User: The target is a bacterial DUF3253 domain-containing protein, possibly one domain of it: MTVAARETALALLASRSPDATVCPSEVARAIAPKEAWRDAMPLVHAAIDGLVEEGQVRLSWKGRPLAVRDGPYRIGRATPPS

The starting antibody Fv is: VH: QVQLQESGPGLVKPSETLSLTCTVSGGSVSERGVFWGWIRQPPGKGLEWIGSILNQEIPVYNPSLKSRVTISVDTSKNQFSLKMNSMTAADTAVYYCARSPPLEISSPSSLSSYYFLYWGQGTLVTVSS VL: QSALTQPPSVSGAPGQRVAISCTGSSAINFRNDGVHWYQQLPRTAPKLLIYGNNKRPSGVPDRFSGSQSGTSASLVITGLQPEDEADYFCQSWDRYLHPPVFGTGTKVTVL

This is the structural model for those sequences.
């Protein structure tokens, strides 16, 4: 389940423009049955925390970067090093 | 044992749209947690990933091709398809359909590193007047 | 658009060792089990040979091995045999765009 959440999050980001973001509920809806997607949210949050730790995604809320997941967030692509 | 077979026209005129279909047998195109992909190979050259689709609904495309590529799934026929607009001679290639292993087998330690385990035999598409 | 560079060709006599390099930009992620290798026999589809840098699928002989450093990956064939004459492609991903990226391919010739 956690592997599926990570791969799905990365696929959603890759399917969109480089500056677009993904809501974590979109990940949950893609990996869980329609009636139970909210039950997948804790697994999604854990998978996203792993992607942040690995430097593969960045988090934001209302256009502002987040250093720590501590409330609502959106998932974005990591910035390439210059 | 999953088997994939490409079908479609072998000849396409410049500026027209290529339409290819991959028929899946020994498995279901509705299987979730796998990537269904299209890869092409110009004669005598290397492989180029065109795009993949996850869970029938999340397409991912090569950025250099994204503006003219669409991948879709037809669950009633157990098929997935490639459409590529505005074909030119540079698009002449063997086109392969392929499938990843299930995400759960990809290893918990491996992030966004899927590969293609099952391949069709390929179909040559020539773009010529 | 990221690319993975391989030598165009390598050759060896039967029984010898050959190595095929695969190098990419800093955007390519070789670390997290991110390199796969395919063998393509003449006029056939590619076949998975190595996955996750160094793992062999069932049926692939142990004379095929993979390794990586932070900037490159390598496929080694020991005990080279005539049936190993084929094209070999590495594949990884661009960690900022997250798509599969294939190498330029290497023709192995058995002398």
């Amino acid at each position: 389940m956690t592997v599926a959440a990570r791969e799905t999050a990365l696929a959603l980001l890759a399917s969109r423009s480089p500056d677009a973001t993904v809501c974590p509920s979109e990940v949950a809806r893609a990996i869980a049955p329609k009636e139970a997607w909210r039950d997948a949210m804790p697994l999604v949050h854990a998978a996203i925390d792993g992607l942040v730790e690995e430097g593969q995604v960045r988090l934001s809320w209302k256009g502002r970067p987040l250093a720590v997941r501590d409330g609502p967030y959106r998932i974005g692509r990591a910035t390439p090093p210059s | 044992q999953v088997q994939l077979q490409e079908s479609g026209p072998g000849l396409v005129k410049p500026s027209e749209t290529l339409s290819l279909t991959c028929t899946v047998s020994g498995g279901s195109v509705s299987e979730r947690g796998v990537f269904w992909g299209w890869i092409r190979q110009p004669p005598g050259k290397g492989l180029e990933w065109i795009g993949s689709i996850l869970n029938q609904e999340i397409p991912v495309y090569n950025p250099s091709l994204k503006s003219r590529v669409t991948i879709s799934v037809d669950t009633s026929k157990n098929q997935f398809s490639l459409k590529m607009n505005s074909m030119t001679a540079a698009d002449t290639a063997v086109y392969y359909c392929a499938r990843s292993p299930p995400l759960e087998i990809s290893s918990p330690s491996s992030l966004s590193s899927y590969y293609f385990l099952y391949w069709g035999q390929g179909t040559l598409v020539t773009v010529s007047s | 658009q990221s690319a993975l560079t391989q030598p165009p060709s390598v050759s060896g006599a039967p029984g010898q060792r050959v190595a095929i390099s695969c190098t990419g930009s800093s955007a390519i992620n070789f670390r997290n089990d991110g390199v796969h290798w395919y063998q393509q026999l003449p006029r056939t589809a590619p076949k998975l040979l190595i996955y996750g840098n160094n793992k062999r699928p069932s049926g692939v002989p142990d004379r095929f091995s993979g390794s990586q450093s932070g900037t490159s990956a390598s496929l080694v064939i020991t005990g080279l045999q005539p049936e190993d004459e084929a094209d070999y492609f590495c594949q990884s991903w661009d960690r900022y765009l997250h798509p599969p990226v294939f190498g330029t391919g290497t023709k192995v010739t058995v002398l």

Where do they meet?

Expert: Mainly along the target's N-terminal helix. Numbering is sequential along each chain, and antibody residues carry VH or VL. VH Phe35, Leu54, Ile58, Val60 and Leu103 and VL His98 cover the helix between target Ala4 and Ala14. VH Leu111 lies against target Arg6 and Glu54, VH Arg32 and Asn55 hydrogen-bond to the backbone of target Ala30, and VL Tyr96 rests on the target's tail, Ala78 to Pro81. Every structure here is modeled, and every statement about binding is a prediction from those models, not a measurement.

User: VH Pro59 in CDR-H2 only grazes target Ser15. What does P59W do?

Expert: Predicted affinity falls, and the mutant has no reliable pose. Proline may help shape the loop, or tryptophan may be too bulky here.

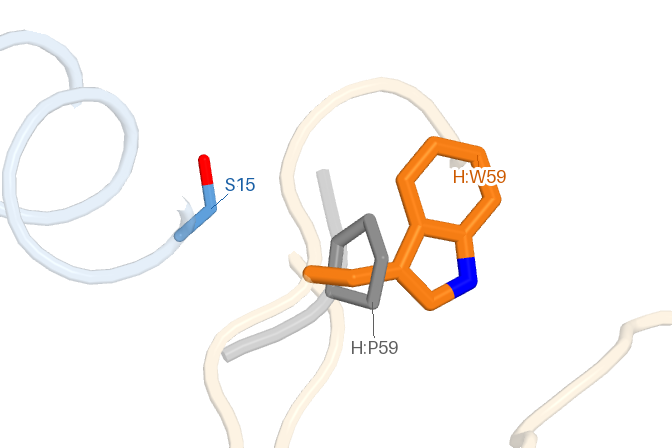
VH P59W near target Ser15, with the old side chain gray, the new one orange and target residues blue. In every panel, a dashed line is a polar contact in that particular model; a bond that most other predictions lack is treated as absent in the text.

User: Next door, VH Val60 sits against target Ala11 and Ala14. And V60E?

Expert: It is predicted to impair binding, and the complex cannot be modeled with confidence. The alanines offer a carboxylate nothing to pair with, so covering them with a charge is probably costly.

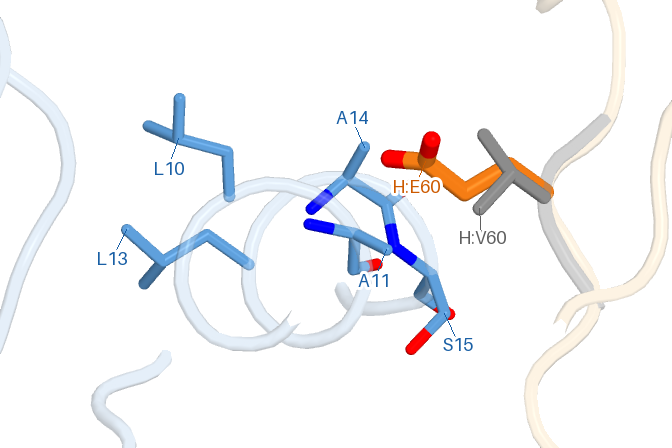
VH V60E with target Leu10, Ala11, Leu13, Ala14 and Ser15.

User: VH Ser106 in CDR-H3 has no lasting contact with the target. How does S106V fare?

Expert: Predicted affinity rises, and this mutant becomes the parent sequence, the one that later mutants are built on and compared with. The valine brushes target Met1. A little nonpolar contact may help, though so light a touch is a thin explanation.

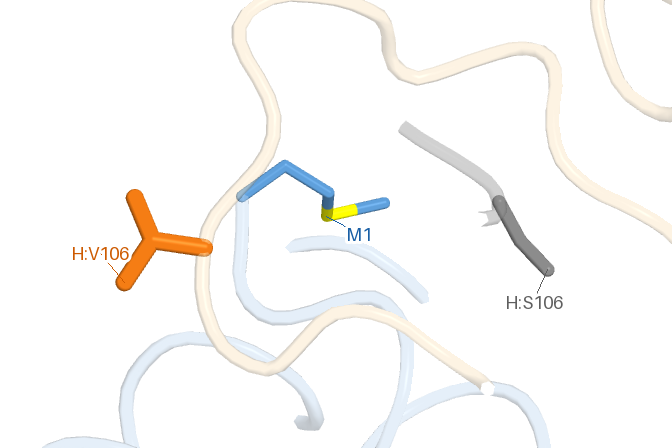
VH S106V beside target Met1.

User: What about VH R32E + VH S112Y + VL N32L? VH Arg32 bonds to the target's Ala30 backbone, VH Ser112 lightly touches target Val3, Arg6 and Glu7, and VL Asn32 skims target Arg6 and Glu54.

Expert: Predicted affinity falls sharply, with no dependable pose. A glutamate side chain cannot donate a hydrogen bond as arginine does, and tyrosine may crowd the helix, but no single substitution can be blamed.

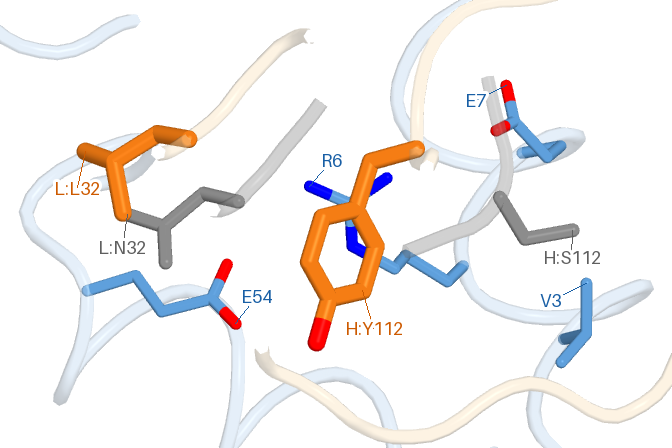
VH S112Y + VL N32L with target Val3, Arg6, Glu7 and Glu54.

User: VH Leu103 in CDR-H3 lies against target Ala4 and Glu7. What happens with L103A?

Expert: The substitution is predicted to impair binding, and the pose becomes uncertain. Alanine is probably too short to cover the nonpolar surface that leucine reaches.

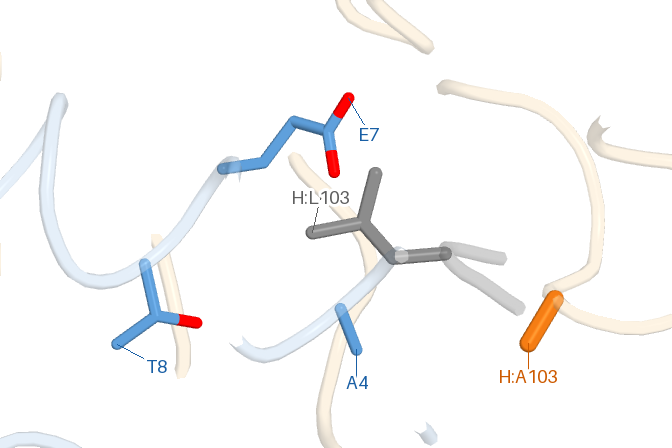
VH L103A with target Ala4, Glu7 and Thr8.

User: VH Ile58 in CDR-H2 contacts target Ala11 and Leu12. And I58V?

Expert: Predicted affinity falls steeply, and no trustworthy pose emerges. Valine is just one carbon smaller, which suggests that the fit depends on isoleucine's full reach.

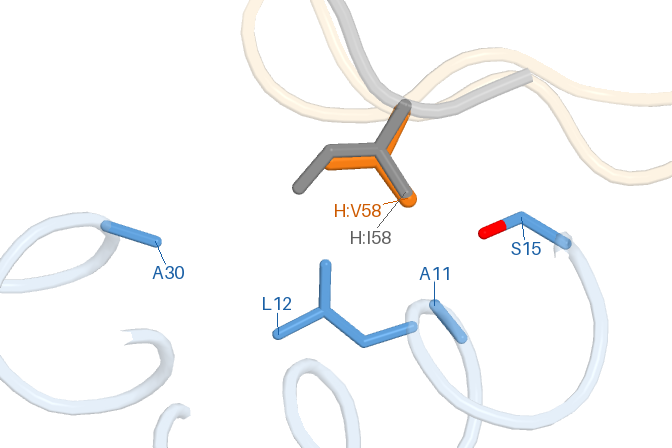
VH I58V with target Ala11, Leu12, Ser15 and Ala30.

User: VH Ser110 in CDR-H3 makes glancing contact with target Arg6. What does S110V do?

Expert: It is predicted to impair binding and leaves the pose unresolved. The old contact explains little; a branched side chain may disturb the loop.

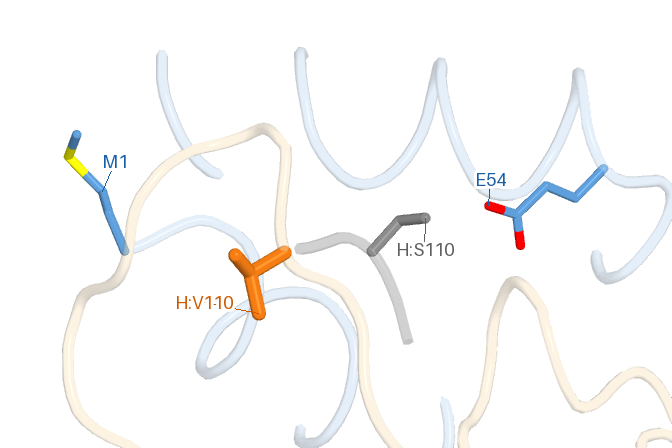
VH S110V with target Met1 and Glu54.

User: In CDR-L3, VL His98 rests against target Leu10. How about H98Y?

Expert: Predicted affinity rises, making this the parent sequence. Tyrosine keeps the contact with target Leu10, extends to Leu13 and Ala14, and hydrogen-bonds to the backbone of target Gln56. It likely suits the spot because its ring covers nonpolar helix surface while its hydroxyl can reach a polar partner beyond.

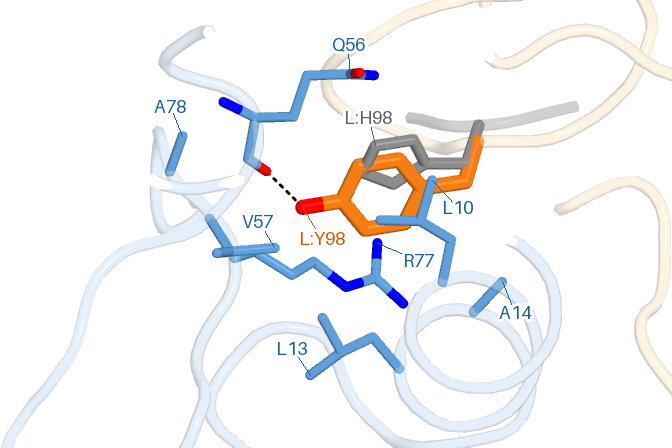
VL H98Y with target Leu10, Leu13, Ala14, Gln56, Val57, Arg77 and Ala78.

User: VH Ile105 in CDR-H3 makes no consistent target contact. And I105E?

Expert: This is predicted to improve binding and is carried forward. The glutamate makes no consistent contact either, so the contacts don't explain the gain. An exposed loop position may simply favor a polar residue.

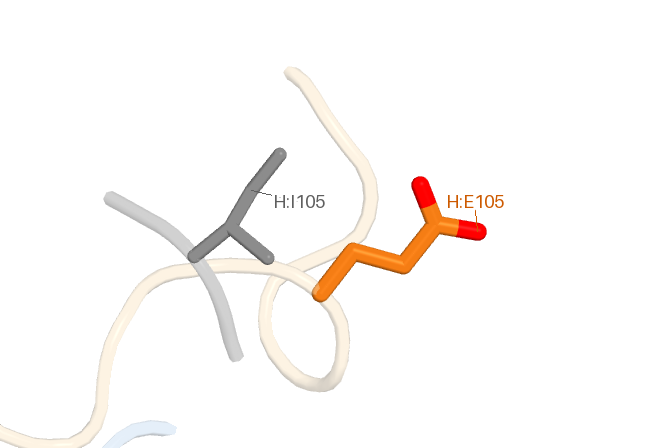
VH I105E, with no target residue close enough to be drawn.

User: In the current parent sequence, VH Ser112 hydrogen-bonds to target Arg6. What about S112T?

Expert: Predicted affinity holds about level, so serine stays. Threonine leans against target Arg6 without the hydrogen bond, perhaps trading one modest interaction for another.

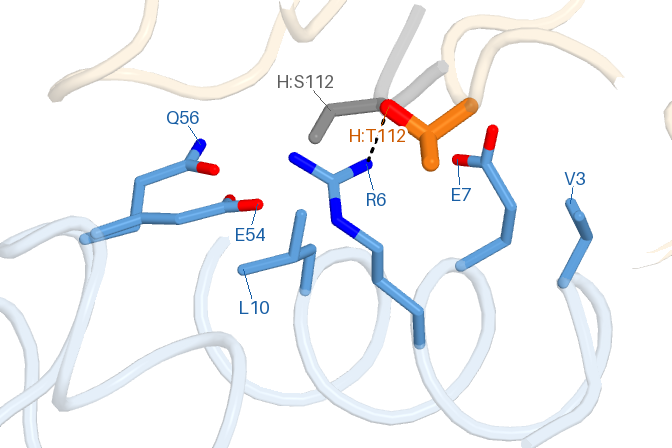
VH S112T with target Val3, Arg6, Glu7, Leu10, Glu54 and Gln56.

User: VH Leu111 now only brushes target Glu7. What does L111F do?

Expert: There is little change in predicted affinity, and leucine is retained. Phenylalanine just grazes target Arg6, so the larger ring apparently finds little to cover.

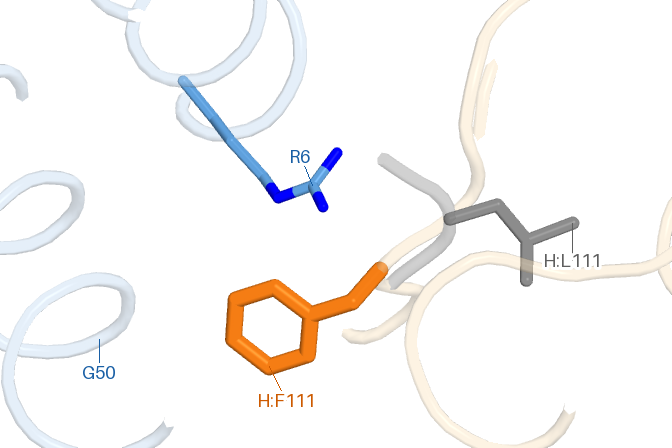
VH L111F with target Arg6 and Gly50.

User: Consider VH V60Y + VH L111G + VL L97F. VH Val60 covers target Ala11 and Ala14, VH Leu111 brushes target Glu7, and VL Leu97 skims target Ala14 and Arg77.

Expert: Together they are predicted to impair binding. VH Tyr60 keeps both alanines and adds target Ser15, VH Gly111 has no stable contact, and VL Phe97 touches the same residues as lightly as leucine does. Glycine might loosen CDR-H3, or a ring might fit awkwardly, but the effects cannot be separated.

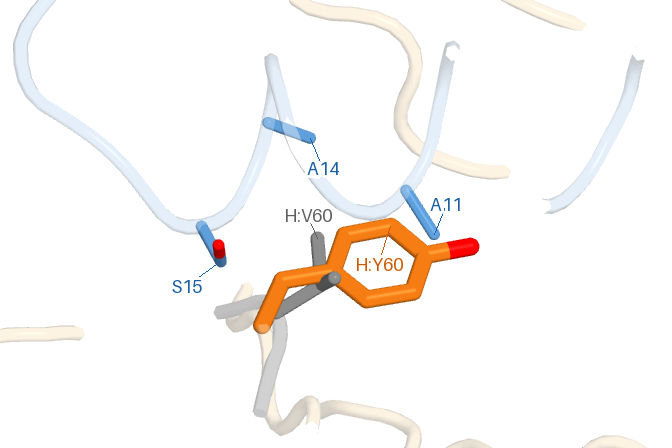
VH V60Y with target Ala11, Ala14 and Ser15.

User: Back to VH Leu103, against target Ala4 and Glu7. How does L103K fare?

Expert: Predicted affinity falls a long way. Lysine forms no lasting contact, not even a salt bridge to target Glu7, and a new hydrogen bond from VH Ser113 to that glutamate does not compensate. Taken with L103A, this suggests the position needs a sizable nonpolar side chain.

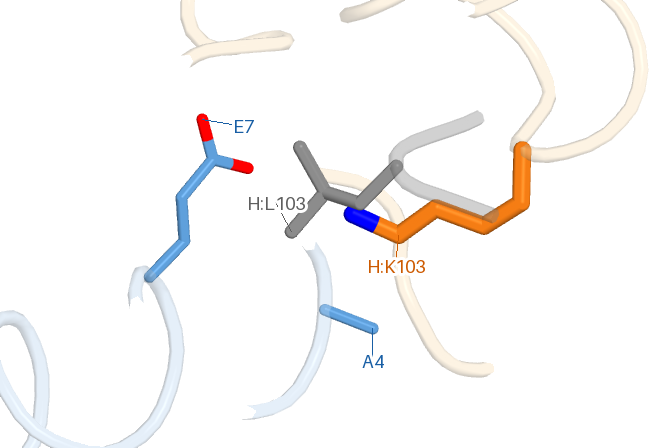
VH L103K with target Ala4 and Glu7.

User: What about VH E104V + VH S113G + VL D33N? All the old contacts are faint: VH Glu104 with target Ala4 and Ile31, VH Ser113 with target Glu7, and VL Asp33 with target Gln56.

Expert: Predicted affinity rises, and all three enter the parent sequence. VH Val104 settles against target Met1, the VH Gly113 backbone hydrogen-bonds to target Glu7, and VL Asn33 bonds to target Arg6 and Gln56. Target Glu7 also gains a bond from VH Ser112 and contact with VH Phe35. The VL Asn32 backbone bonds to target Arg6, while VL Arg95 loses its bond to the target's Glu54 backbone. The richer polar network plausibly helps, though no substitution can be credited alone.

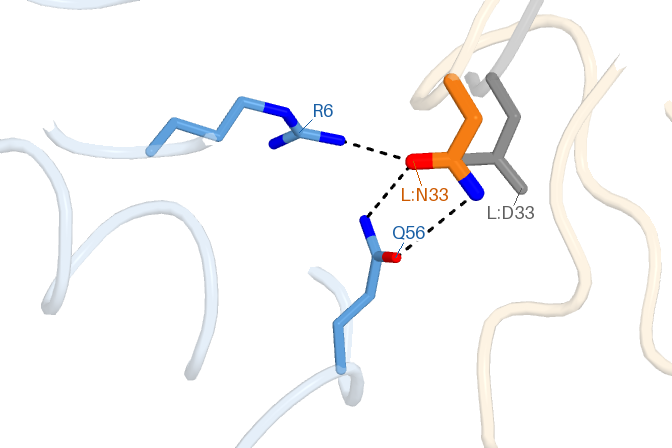
VL D33N with target Arg6 and Gln56.

User: Besides that backbone bond to target Arg6, VL Asn32 in CDR-L1 lies against target Glu54. And N32Y?

Expert: Predicted affinity is essentially unchanged, so asparagine remains. Tyrosine preserves both interactions, probably because a backbone bond depends little on the side chain.

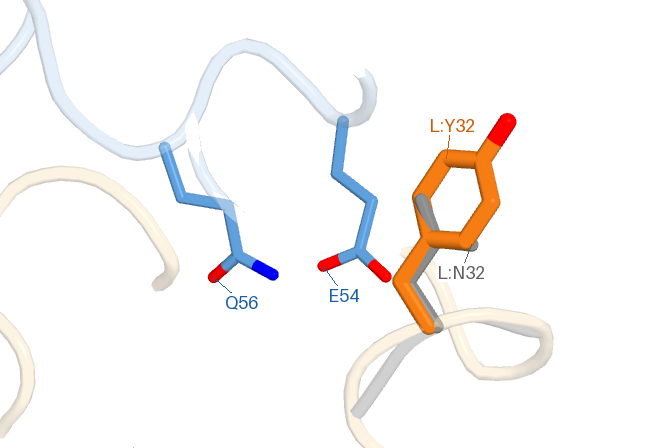
VL N32Y with target Glu54 and Gln56.

User: VH Gly33 in CDR-H1 has no persistent target contact. What does G33F do?

Expert: It is predicted to impair binding severely. The ring reaches target Met1, Ala4 and Ile31, but hydrogen bonds disappear between VH Asn55 and the target's Ala30 backbone, and between VL Asn33 and target Arg6. In this parent sequence, the added bulk may shift the interface.

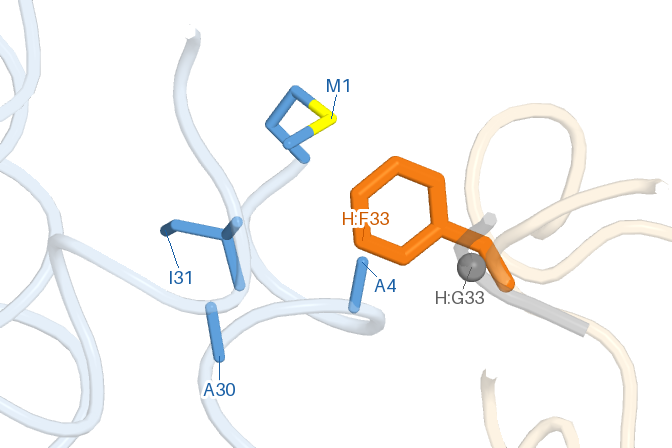
VH G33F with target Met1, Ala4, Ala30 and Ile31.

User: VH Tyr114 in CDR-H3 hydrogen-bonds to target Glu7 through its backbone. How about Y114D?

Expert: The fall in predicted affinity is large, and the mutant cannot be placed reliably. Aspartate may repel target Glu7, or the loop may need the ring for support.

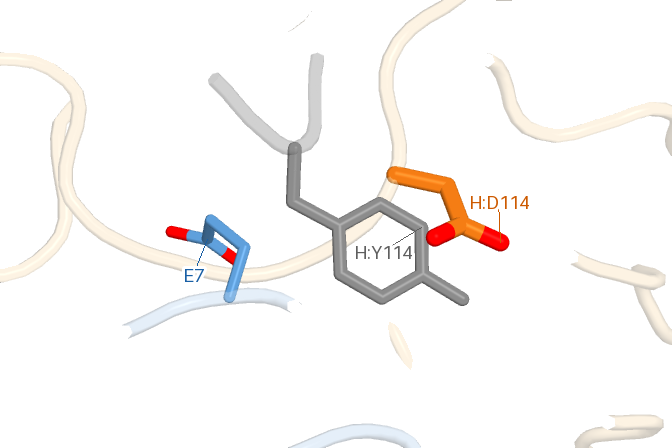
VH Y114D beside target Glu7.

User: And VH G33F + VH V60T + VL N32Y? VH Gly33 has no regular contact, VH Val60 covers target Ala11 and Ala14, and VL Asn32 engages target Arg6 and Glu54.

Expert: Predicted affinity stays about the same, and the parent sequence stands. VH Phe33 again meets target Met1, Ala4 and Ile31, VH Thr60 adds target Ser15 to the alanines, and VL Tyr32 keeps target Glu54 but not the Arg6 bond. VH Ser112 gains bonds to target Arg6 and Glu54, and VH Leu103 reaches target Val3. VH Val104 and Val106 lose their hold on target Met1 and Val3, respectively.

The VH Asn55 bond is lost again, so that loss alone seems not to explain the earlier G33F result. The cost of phenylalanine appears to depend on context, and which companion offsets it is unclear.

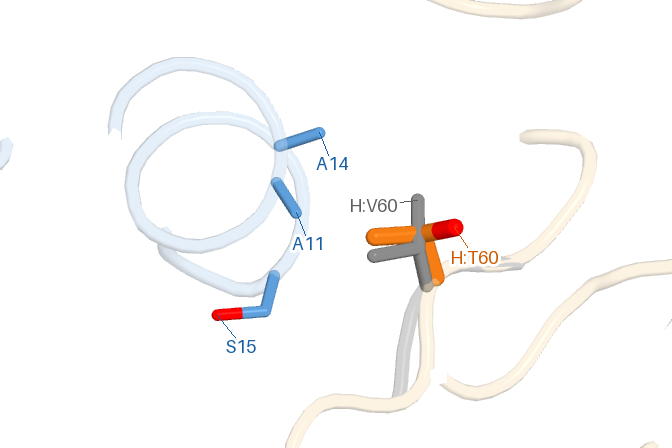
VH V60T with target Ala11, Ala14 and Ser15.

User: Which design comes out best overall?

Expert: The one carrying VH E104V + I105E + S106V + S113G and VL D33N + H98Y. Its predicted affinity is far above that of the start, and its interface is modeled with confidence: VH: QVQLQESGPGLVKPSETLSLTCTVSGGSVSERGVFWGWIRQPPGKGLEWIGSILNQEIPVYNPSLKSRVTISVDTSKNQFSLKMNSMTAADTAVYYCARSPPLVEVSPSSLSGYYFLYWGQGTLVTVSS VL: QSALTQPPSVSGAPGQRVAISCTGSSAINFRNNGVHWYQQLPRTAPKLLIYGNNKRPSGVPDRFSGSQSGTSASLVITGLQPEDEADYFCQSWDRYLYPPVFGTGTKVTVL

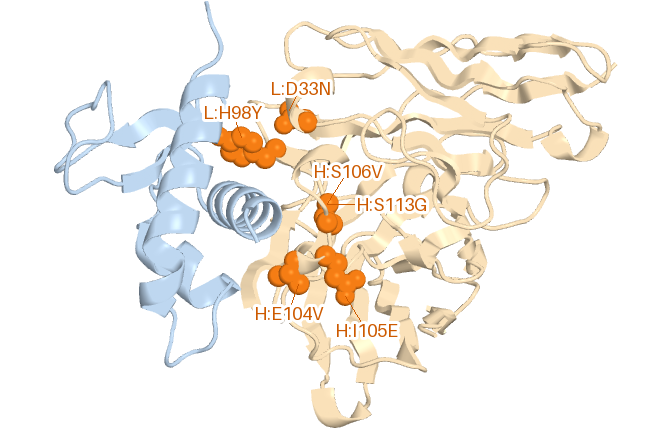
The whole final complex, with the target pale blue, the antibody pale orange and side chains that differ from the start as orange spheres.

User: What does this target want from a binder?

Expert: The predictions favor closely fitted nonpolar side chains along its N-terminal helix: isoleucine at VH 58 for target Ala11 and Leu12, leucine at VH 103 for target Ala4 and Glu7, and an uncharged residue such as valine at VH 60. Tyrosine at VL 98 covers target Leu10, Leu13 and Ala14 and, in the final model, bonds to the backbone of target Gln56 and Ala78. Valines at VH 104 and 106 meet target Met1 and Val3, while VH 105, away from the target, favors glutamate over isoleucine.

The favored design also supplies hydrogen bonds, from VH Ser112 and the backbone of VH Gly113 and Tyr114 to target Glu7, and from VL Asn33 to target Arg6 and Gln56. It keeps VH Arg32 and Asn55 at the target's Ala30 backbone and VL Tyr96 on the tail, though none of those three is varied alone.

The predictions argue against shortening VH 58 or 103, and against glutamate at VH 60, lysine at VH 103 or aspartate at VH 114. They also disfavor tryptophan at VH 59, valine at VH 110 and, on its own, phenylalanine at VH 33. Larger rings at VH 111 or VL 32 bring no predicted gain.